Researcher: How does a nanobody hold a surface that mixes greasy side chains with charges and polar groups, spread over strands and a helix? The target is a GRAM domain-containing protein from a Thermoplasmata archaeon.

Target sequence: MDEFVLWEGKANLKMGIVKIAGELTITNKKLSFKSLSKEIEIKMRDIIRVEIVKKIIKRIKIETANQQYLFFVPRPENVFSLIKNFAGKKEGL

Starting nanobody: QVQLVESGGGSVQAGGSLRLSCAASGYTSSIYTVGWFRQAPGKEREGVAALSTRGGSTYYADSVKGRFTVSLDNAKNTVYLQMNSLKPEDTALYYCAAVNFEIVRSLPPGAYQYWGQGTQVTVSA

A model of the two together, with the target as the first chain:
């Protein structure tokens, strides 16, 4: 299946006690987060778990074998659903 | 868990109109976007129109803008495609499809979870 963009917009990535502002692009194959100081790529096939962390400000937790990522995005339930549809799926099968 | 059934297809002369229906049943509260697609013989399935069920945003292929209108009747769990000023080039099998998130741009068939069986539209010159 060819790669297509599902969603893109501003997001904050939580790194310990700091939040890094950047641009998040979500395709059927990956999440790509780019900021002035960070570039991160998370393949959909590597995502073991995606969930909404329900605190005062909701955030999306993405778990891979090696790392966990916390993203703050607008309309997190909508972004969660589109990630959930593709997470863990192998490319091109 | 979601079933979609298209209806309203048929034969019409160029310049005519048809209204297609996409009736949804099952777990319809999970449907956030309904899209209309079409496939002519020997061609790939292509997007025609889409509607967000929550915000009412609509999307149209350039080839149908101004001629086709998508709308929703929540009480009937039905999405309509009003097709006016039909051309022979509009001849195709028309499908409705649904997905559990609001789109922010037109998306290809691979983004959609649920599909109807299709309804044939034939436009004669």
């Amino acid at each position: 299946m060819d790669e297509f963009v599902l969603w893109e917009g501003k997001a904050n990535l939580k790194m310990g006690i700091v939040k890094i502002a950047g641009e998040l692009t979500i395709t059927n194959k990956k999440l790509s987060f780019k900021s002035l100081s960070k570039e991160i790529e998370i393949k959909m096939r590597d995502i073991i778990r995606v969930e909404i962390v329900k605190k005062i400000i909701k955030r999306i937790k993405i778990e891979t074998a090696n790392q966990q990522y916390l993203f703050f995005v607008p309309r997190p339930e909508n972004v969660f659903s589109l990630i959930k549809n593709f997470a863990g799926k192998k490319e091109g099968l | 868990q979601v079933q979609l059934v298209e209806s309203g297809g048929g034969s019409v002369q160029a310049g005519g109109s048809l209204r297609l229906s996409c009736a949804a049943s099952g777990y319809t509260s999970s449907i956030y976007t309904v899209g209309w697609f079409r496939q002519a013989p020997g061609k790939e399935r292509e997007g025609v129109a889409a509607l967000s069920t929550r915000g009412g945003s609509t999307y149209y292929a350039d080839s149908v803008k101004g001629r086709f209108t998508v709308s929703l009747d929540n009480a009937k769990n039905t999405v309509y495609l009003q097709m006016n000023s039909l051309k022979p080039e509009d001849t195709a099998l028309y499908y409705c499809a649904a997905v559990n998130f609001e789109i922010v741009r037109s998306l290809p068939p691979g983004a959609y979870q649920y599909w109807g069986q299709g309804t044939q539209v034939t436009v004669s010159a």

Modeller: It has to cover the nonpolar parts while giving buried polar groups a partner. The starting design uses its CDR3 loop, which meets target strand residues F4 through E8, loop residue R75, and helix residues N78, S81, L82 and N85. Numbering runs sequentially along each chain, not by an antibody scheme. All structures and binding effects here are computed, not measured.

Researcher: Each step alters the template, meaning the best nanobody up to that point. What does S106F/Q113L do? Both are in CDR3, where S106 has no lasting target contact and Q113 hydrogen-bonds to target N85.

Modeller: The pair is predicted to strengthen binding and becomes the template. L113 rests against target N85, F106 finds no steady partner, and binder F101 loses contact with target S81. Nonpolar contact may serve as well as an exposed hydrogen bond, but neither replacement can be credited alone.

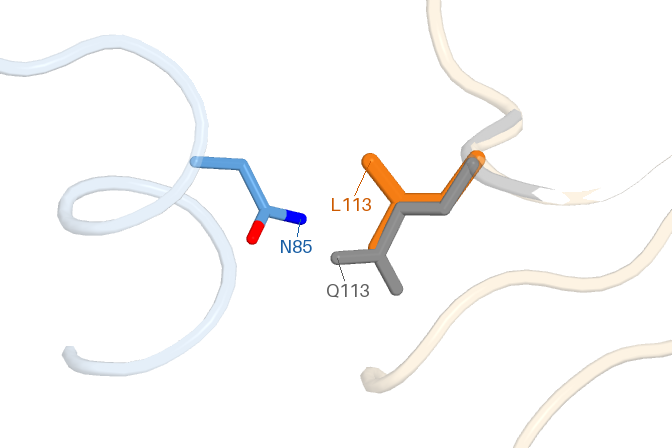
Q113L beside target N85, with the old side chain gray, the new one orange and target residues blue. Here and below, any dashes link polar atoms that lie close in one sampled model; the text counts only contacts that most of the models share.

Researcher: What about F101L in CDR3? The phenylalanine lies against target L82.

Modeller: Predicted binding is greatly reduced, and no reliable complex emerges. Leucine is still hydrophobic, so the ring's size and flat shape probably matter beside this helix.

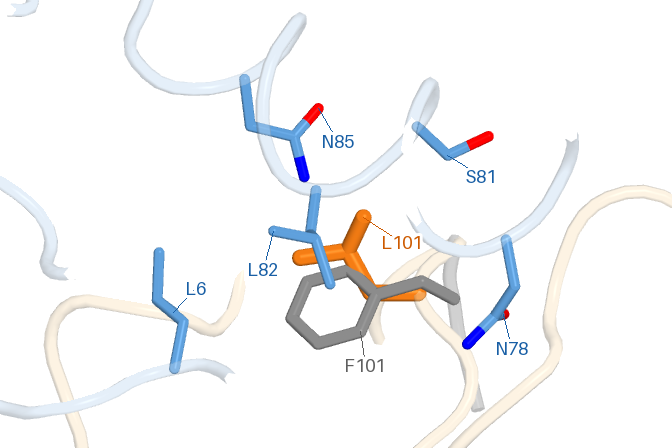
F101L overlaid on the template's pose, near target L6, S81 and L82.

Researcher: And R105H/L107M, both in CDR3? R105 contacts target V5 and E8, forming a salt bridge with the latter, while L107 touches target L6.

Modeller: Predicted binding is essentially unchanged, so the template stays. H105 keeps against target V5 and hydrogen-bonds to its backbone, and M107 still meets target L6. The new hydrogen bond may offset the lost salt bridge, with methionine standing in for leucine.

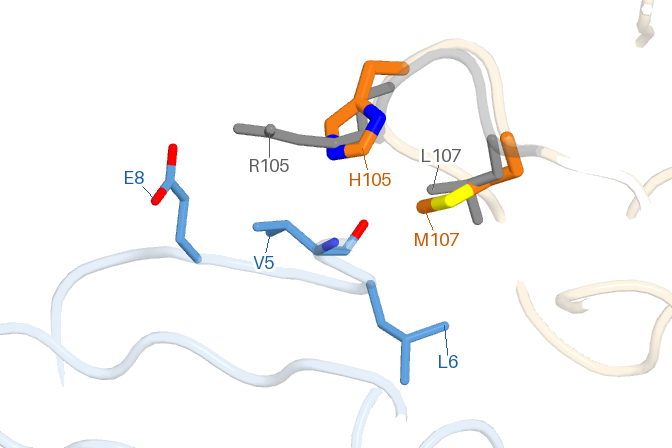
R105H/L107M alongside target V5, L6 and E8.

Researcher: How does G110Y fare? This CDR3 glycine only grazes target M1, F4 and F86.

Modeller: The calculation strongly disfavors it. Yet Y110 lies against target M1 and F4 and hydrogen-bonds to the backbone of target D2, while binder L107 gains contact with target F4. Those contacts don't explain the loss. Perhaps the loop needs glycine's small size or backbone freedom.

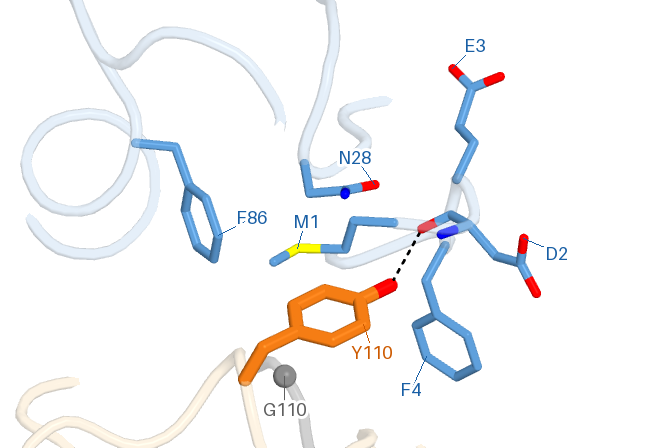
G110Y among target M1, D2, F4 and F86.

Researcher: What happens with V104T? The valine, in CDR3, sits against target W7.

Modeller: The predicted effect is positive, and T104 joins the template. It only brushes target R75 and no longer sits firmly against target W7, so the contacts leave the gain unexplained. Threonine keeps valine's branched shape but adds a hydroxyl, which may suit a partly exposed position.

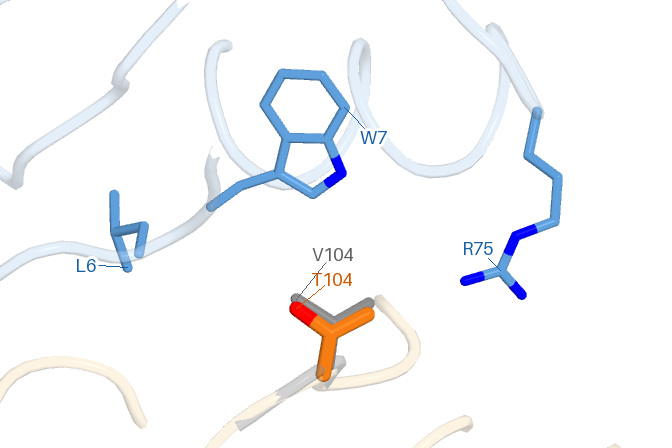
V104T near target L6, W7 and R75.

Researcher: Take N100Y/A111M, in CDR3. N100 hydrogen-bonds to target N85, and A111 touches target F4.

Modeller: Together they are predicted to weaken binding severely, and the nanobody has no dependable placement. Both side chains grow, so crowding is plausible, as is a cost from losing the asparagine's hydrogen bond. Either replacement could be responsible.

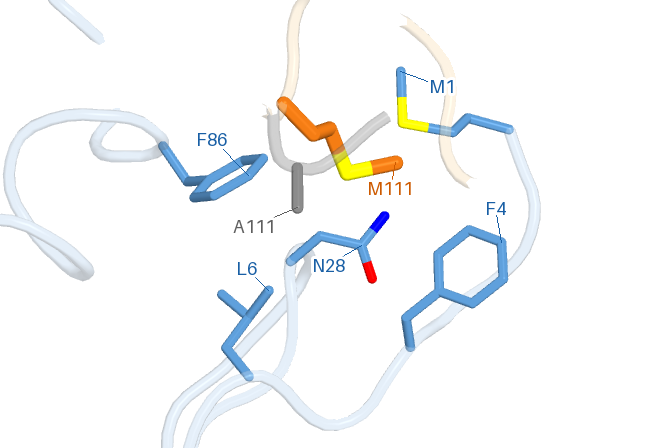
A111M near target M1, F4, L6 and F86.

Researcher: And G55S/L107P? G55 in CDR2 makes no consistent target contact, and L107 leans on target L6.

Modeller: The predicted effect is strongly negative, with no trustworthy complex to inspect. Losing a glycine and adding a proline both restrict the backbone, but this step cannot show whether one change or the combination is at fault.

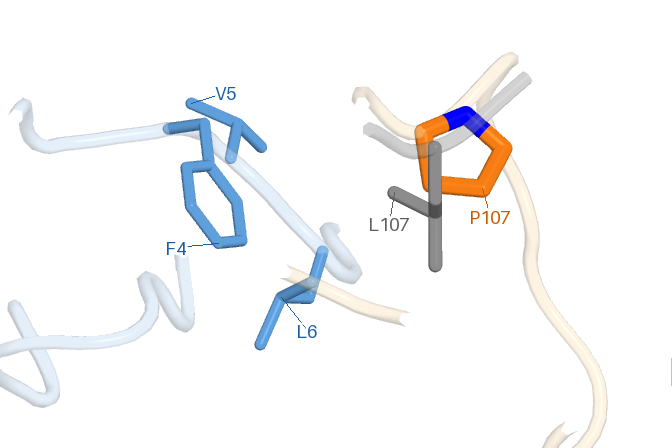
L107P beside target F4, V5 and L6.

Researcher: What of E102K/R105Y in CDR3? E102 forms a salt bridge with target R75 and a backbone hydrogen bond with target N78. R105 touches target V5 and pairs with target E8.

Modeller: Predicted binding falls sharply, and the binding mode becomes uncertain. Both salt bridges are removed, and lysine would put a positive charge near target R75. Repulsion is a reasonable suspect, though the tyrosine may contribute.

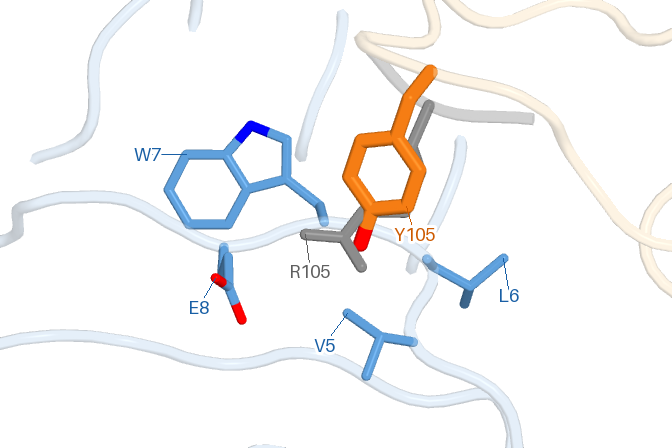
R105Y superimposed on the template's pose, beside target V5, W7 and E8.

Researcher: How about F101W/P108I? These CDR3 residues contact target L82 and F4, respectively.

Modeller: They are heavily disfavored by the calculation, which settles on no convincing arrangement. Tryptophan may be too bulky beside the helix, or isoleucine may release a bend that proline holds. The two effects cannot be separated.

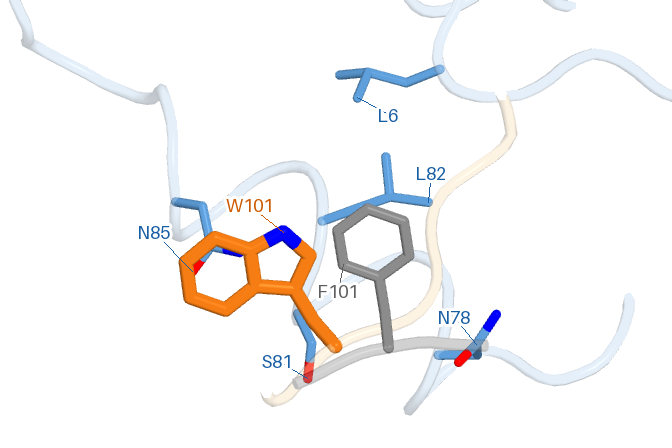
F101W placed on the template's pose, near target L6, S81 and L82.

Researcher: What does I103P/L107P do? I103, in CDR3, has no stable target contact, and L107 still meets target L6.

Modeller: This pair is predicted to boost binding and is carried forward. Each proline only skims target L6, but neighbouring contacts shift. Binder T104 forms a backbone-to-backbone hydrogen bond with target L6 and settles against target W7. Binder F101 also reaches target L6, while binder A111 leaves target F4.

The prolines may hold the loop in a shape that fits the strand's edge. L107P also appeared in the disfavored pair with G55S, so its accompanying changes seem to matter.

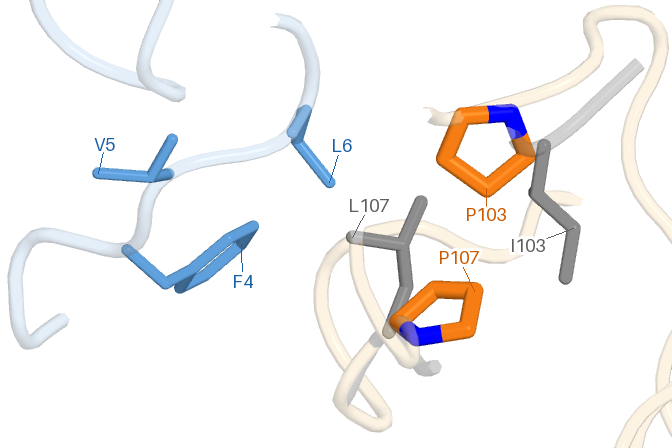
I103P/L107P along target F4, V5 and L6.

Researcher: And R54S/G110W? R54 in CDR2 has no persistent target contact, and G110 lightly touches target M1, F4 and F86.

Modeller: Predicted binding is reduced, so the template stands. S54 grazes target R75, and W110 spreads across target M1, F4, L6, N28 and F86. Binder T104 gains contact with target E8, and binder R105 and P107 with target F4. As with tyrosine, a large ring at 110 adds contact without predicted benefit, possibly by straining the loop, although R54S could share the blame.

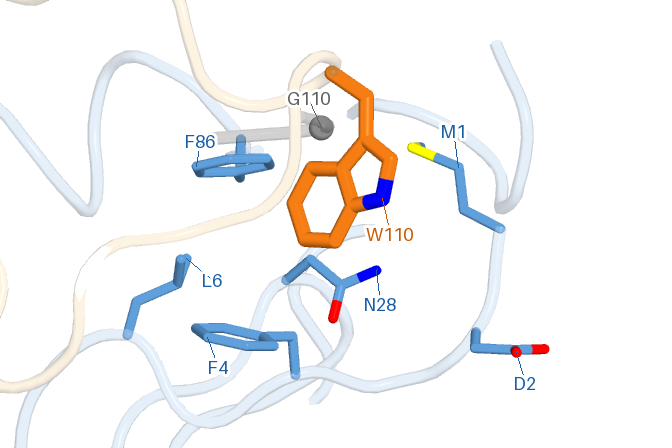
G110W amid target M1, F4, L6, N28 and F86.

Researcher: What comes of Y32L/P107R? Y32 in CDR1 makes glancing contact with target N78, as P107 does with target L6.

Modeller: The pair is predicted to diminish binding greatly, and no credible complex forms. Arginine would remove proline's constraint and bring charge near a hydrophobic target residue, but the leucine's part is not isolated.

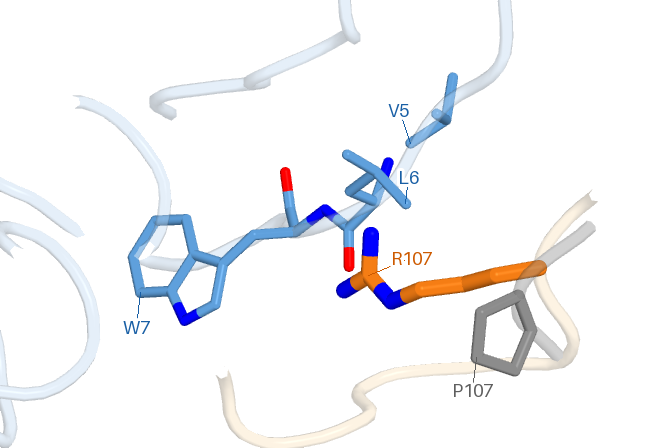
P107R mapped onto the template's pose, near target V5, L6 and W7.

Researcher: What about Y32K alone, replacing that light touch on target N78?

Modeller: Predicted binding stays about level, and the template is kept. K32 has no regular target partner, and binder R54 now lies near the like-charged target R75. The tyrosine's contact apparently contributes little.

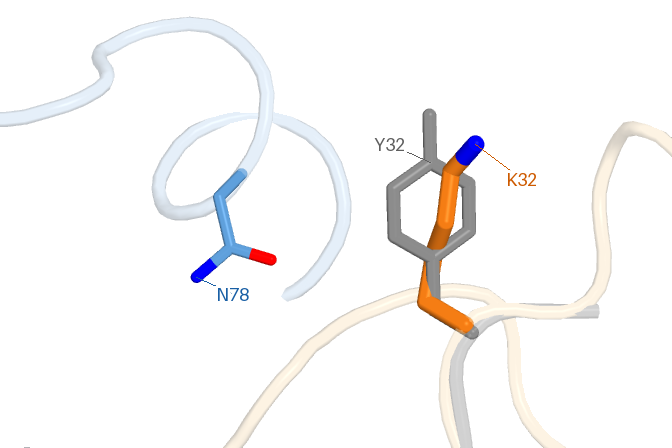
Y32K near target N78.

Researcher: And E102P? The glutamate has its salt bridge to target R75 and backbone hydrogen bond to target N78.

Modeller: That is predicted to weaken binding drastically, leaving the nanobody without a well-defined position. Proline removes the negative charge and the backbone NH, and it restricts the loop's shape. Any of these could matter, and the lost charge is shared with the earlier E102K pair.

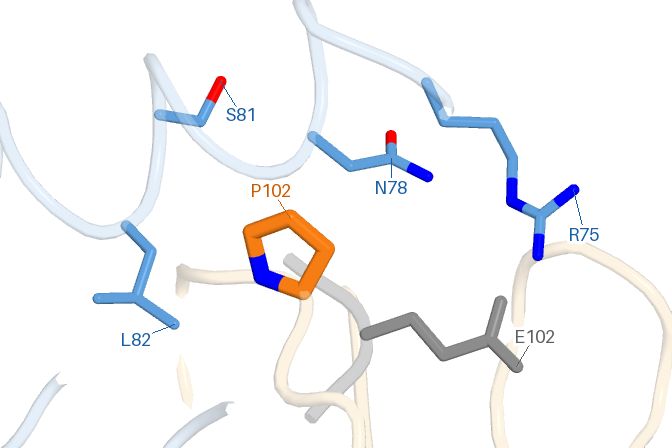
E102P near target R75, N78, S81 and L82.

Researcher: How does Y32R/N100K do? Y32 brushes target N78, and N100 hydrogen-bonds to target N85.

Modeller: The predicted effect is negative and large. R32 makes no lasting target contact, and K100 loses the hydrogen bond and just reaches target S81. Binder F101 gains contact with target N85 and F86. Since lysine was tolerated at 32, N100K is the likelier cause, though that remains an inference.

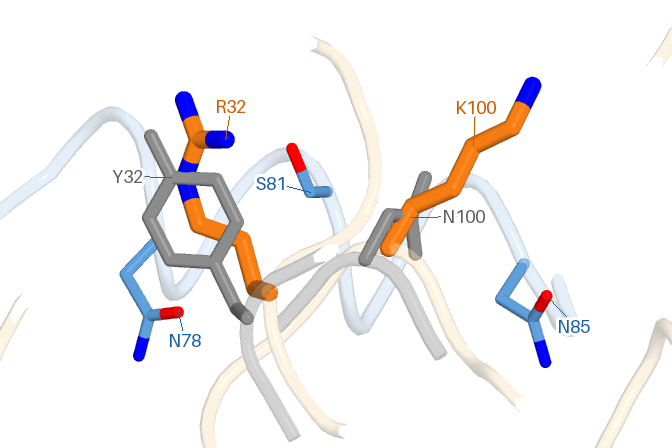
Y32R/N100K around target N78, S81 and N85.

Researcher: What about Y32S, a small side chain where the tyrosine skims target N78?

Modeller: The calculation is roughly indifferent, so Y32 stays. S32 has no steady target contact, and binder R54 again comes close to target R75. With both lysine and serine tolerated, this position looks peripheral.

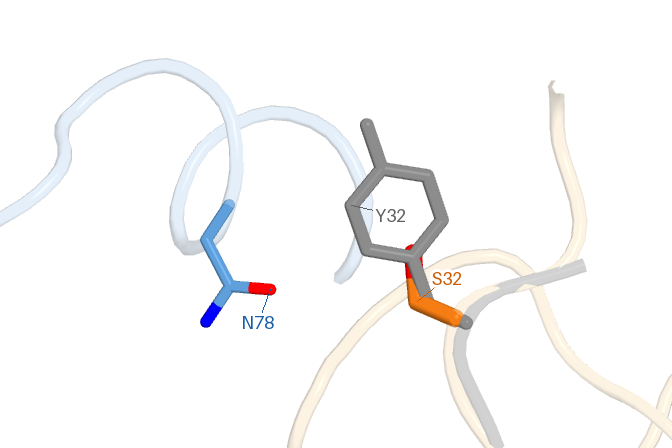
Y32S near target N78.

Researcher: And R105W/L113F? R105 lies against target V5 and forms the salt bridge with target E8, while L113 rests on target N85.

Modeller: Predicted binding is much reduced, with no reliable docking arrangement. Histidine at 105 was tolerated alongside L107M, so the lost salt bridge may not be the whole explanation. A bulky ring may fit poorly at either position.

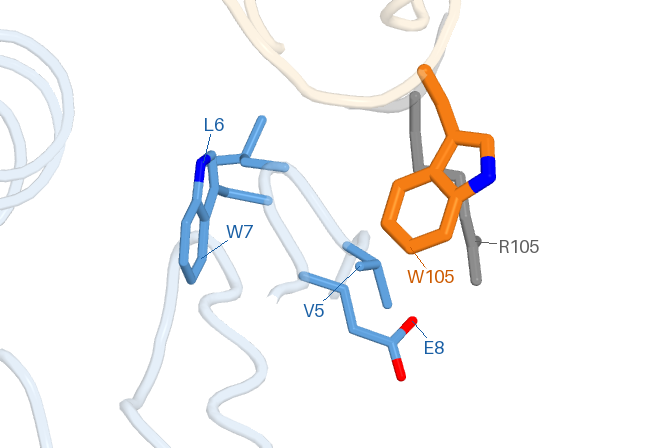
R105W beside target V5, W7 and E8.

Researcher: What does F101L do in the present template, where the ring touches both target L6 and L82?

Modeller: Once again the calculation strongly disfavors it and yields no dependable complex. The ring links the target's strand and helix, and leucine probably cannot fill that space. The same result in two templates supports a real preference in the predictions.

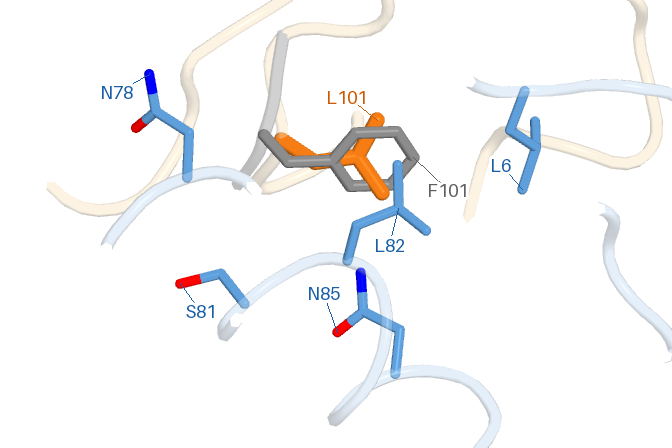
F101L overlaid on the template's pose, near target L6, L82 and N85.

Researcher: Which design comes out best overall?

Modeller: The one carrying I103P/V104T/S106F/L107P/Q113L. Its predicted binding is far better than the starting design's, and its interface is modelled with confidence.

Final nanobody: QVQLVESGGGSVQAGGSLRLSCAASGYTSSIYTVGWFRQAPGKEREGVAALSTRGGSTYYADSVKGRFTVSLDNAKNTVYLQMNSLKPEDTALYYCAAVNFEPTRFPPPGAYLYWGQGTQVTVSA

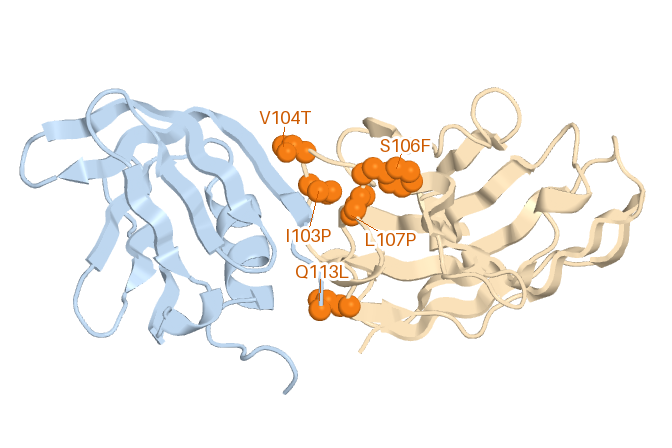
The final complex, with the target pale blue, the nanobody pale orange and side chains that differ from the start as orange spheres.

Researcher: So what does this target want from a binder?

Modeller: The predictions favor a CDR3 that fits along the strand and reaches the helix. On the binder, they favor phenylalanine at 101 against target L6 and L82, glutamate at 102 for target R75 and N78, and asparagine at 100 for target N85. Threonine at 104 lies against target W7 and hydrogen-bonds to the backbones of target L6 and E8. Binder R105 covers target V5 and pairs with target E8, though histidine may substitute. Binder P108 meets target F4, and binder L113 meets target N85. Prolines at 103 and 107 are favored together, probably for loop shape, while position 32 is permissive.

The predictions argue against leucine at 101, proline at 102 and large rings at 110. With less certainty, because the replacements came in pairs, they also disfavor lysine at 100 or 102, tryptophan at 101, and tyrosine or tryptophan at 105. Across these designs, matching the loop's shape and polar groups to the site appears to count for more than adding bulk.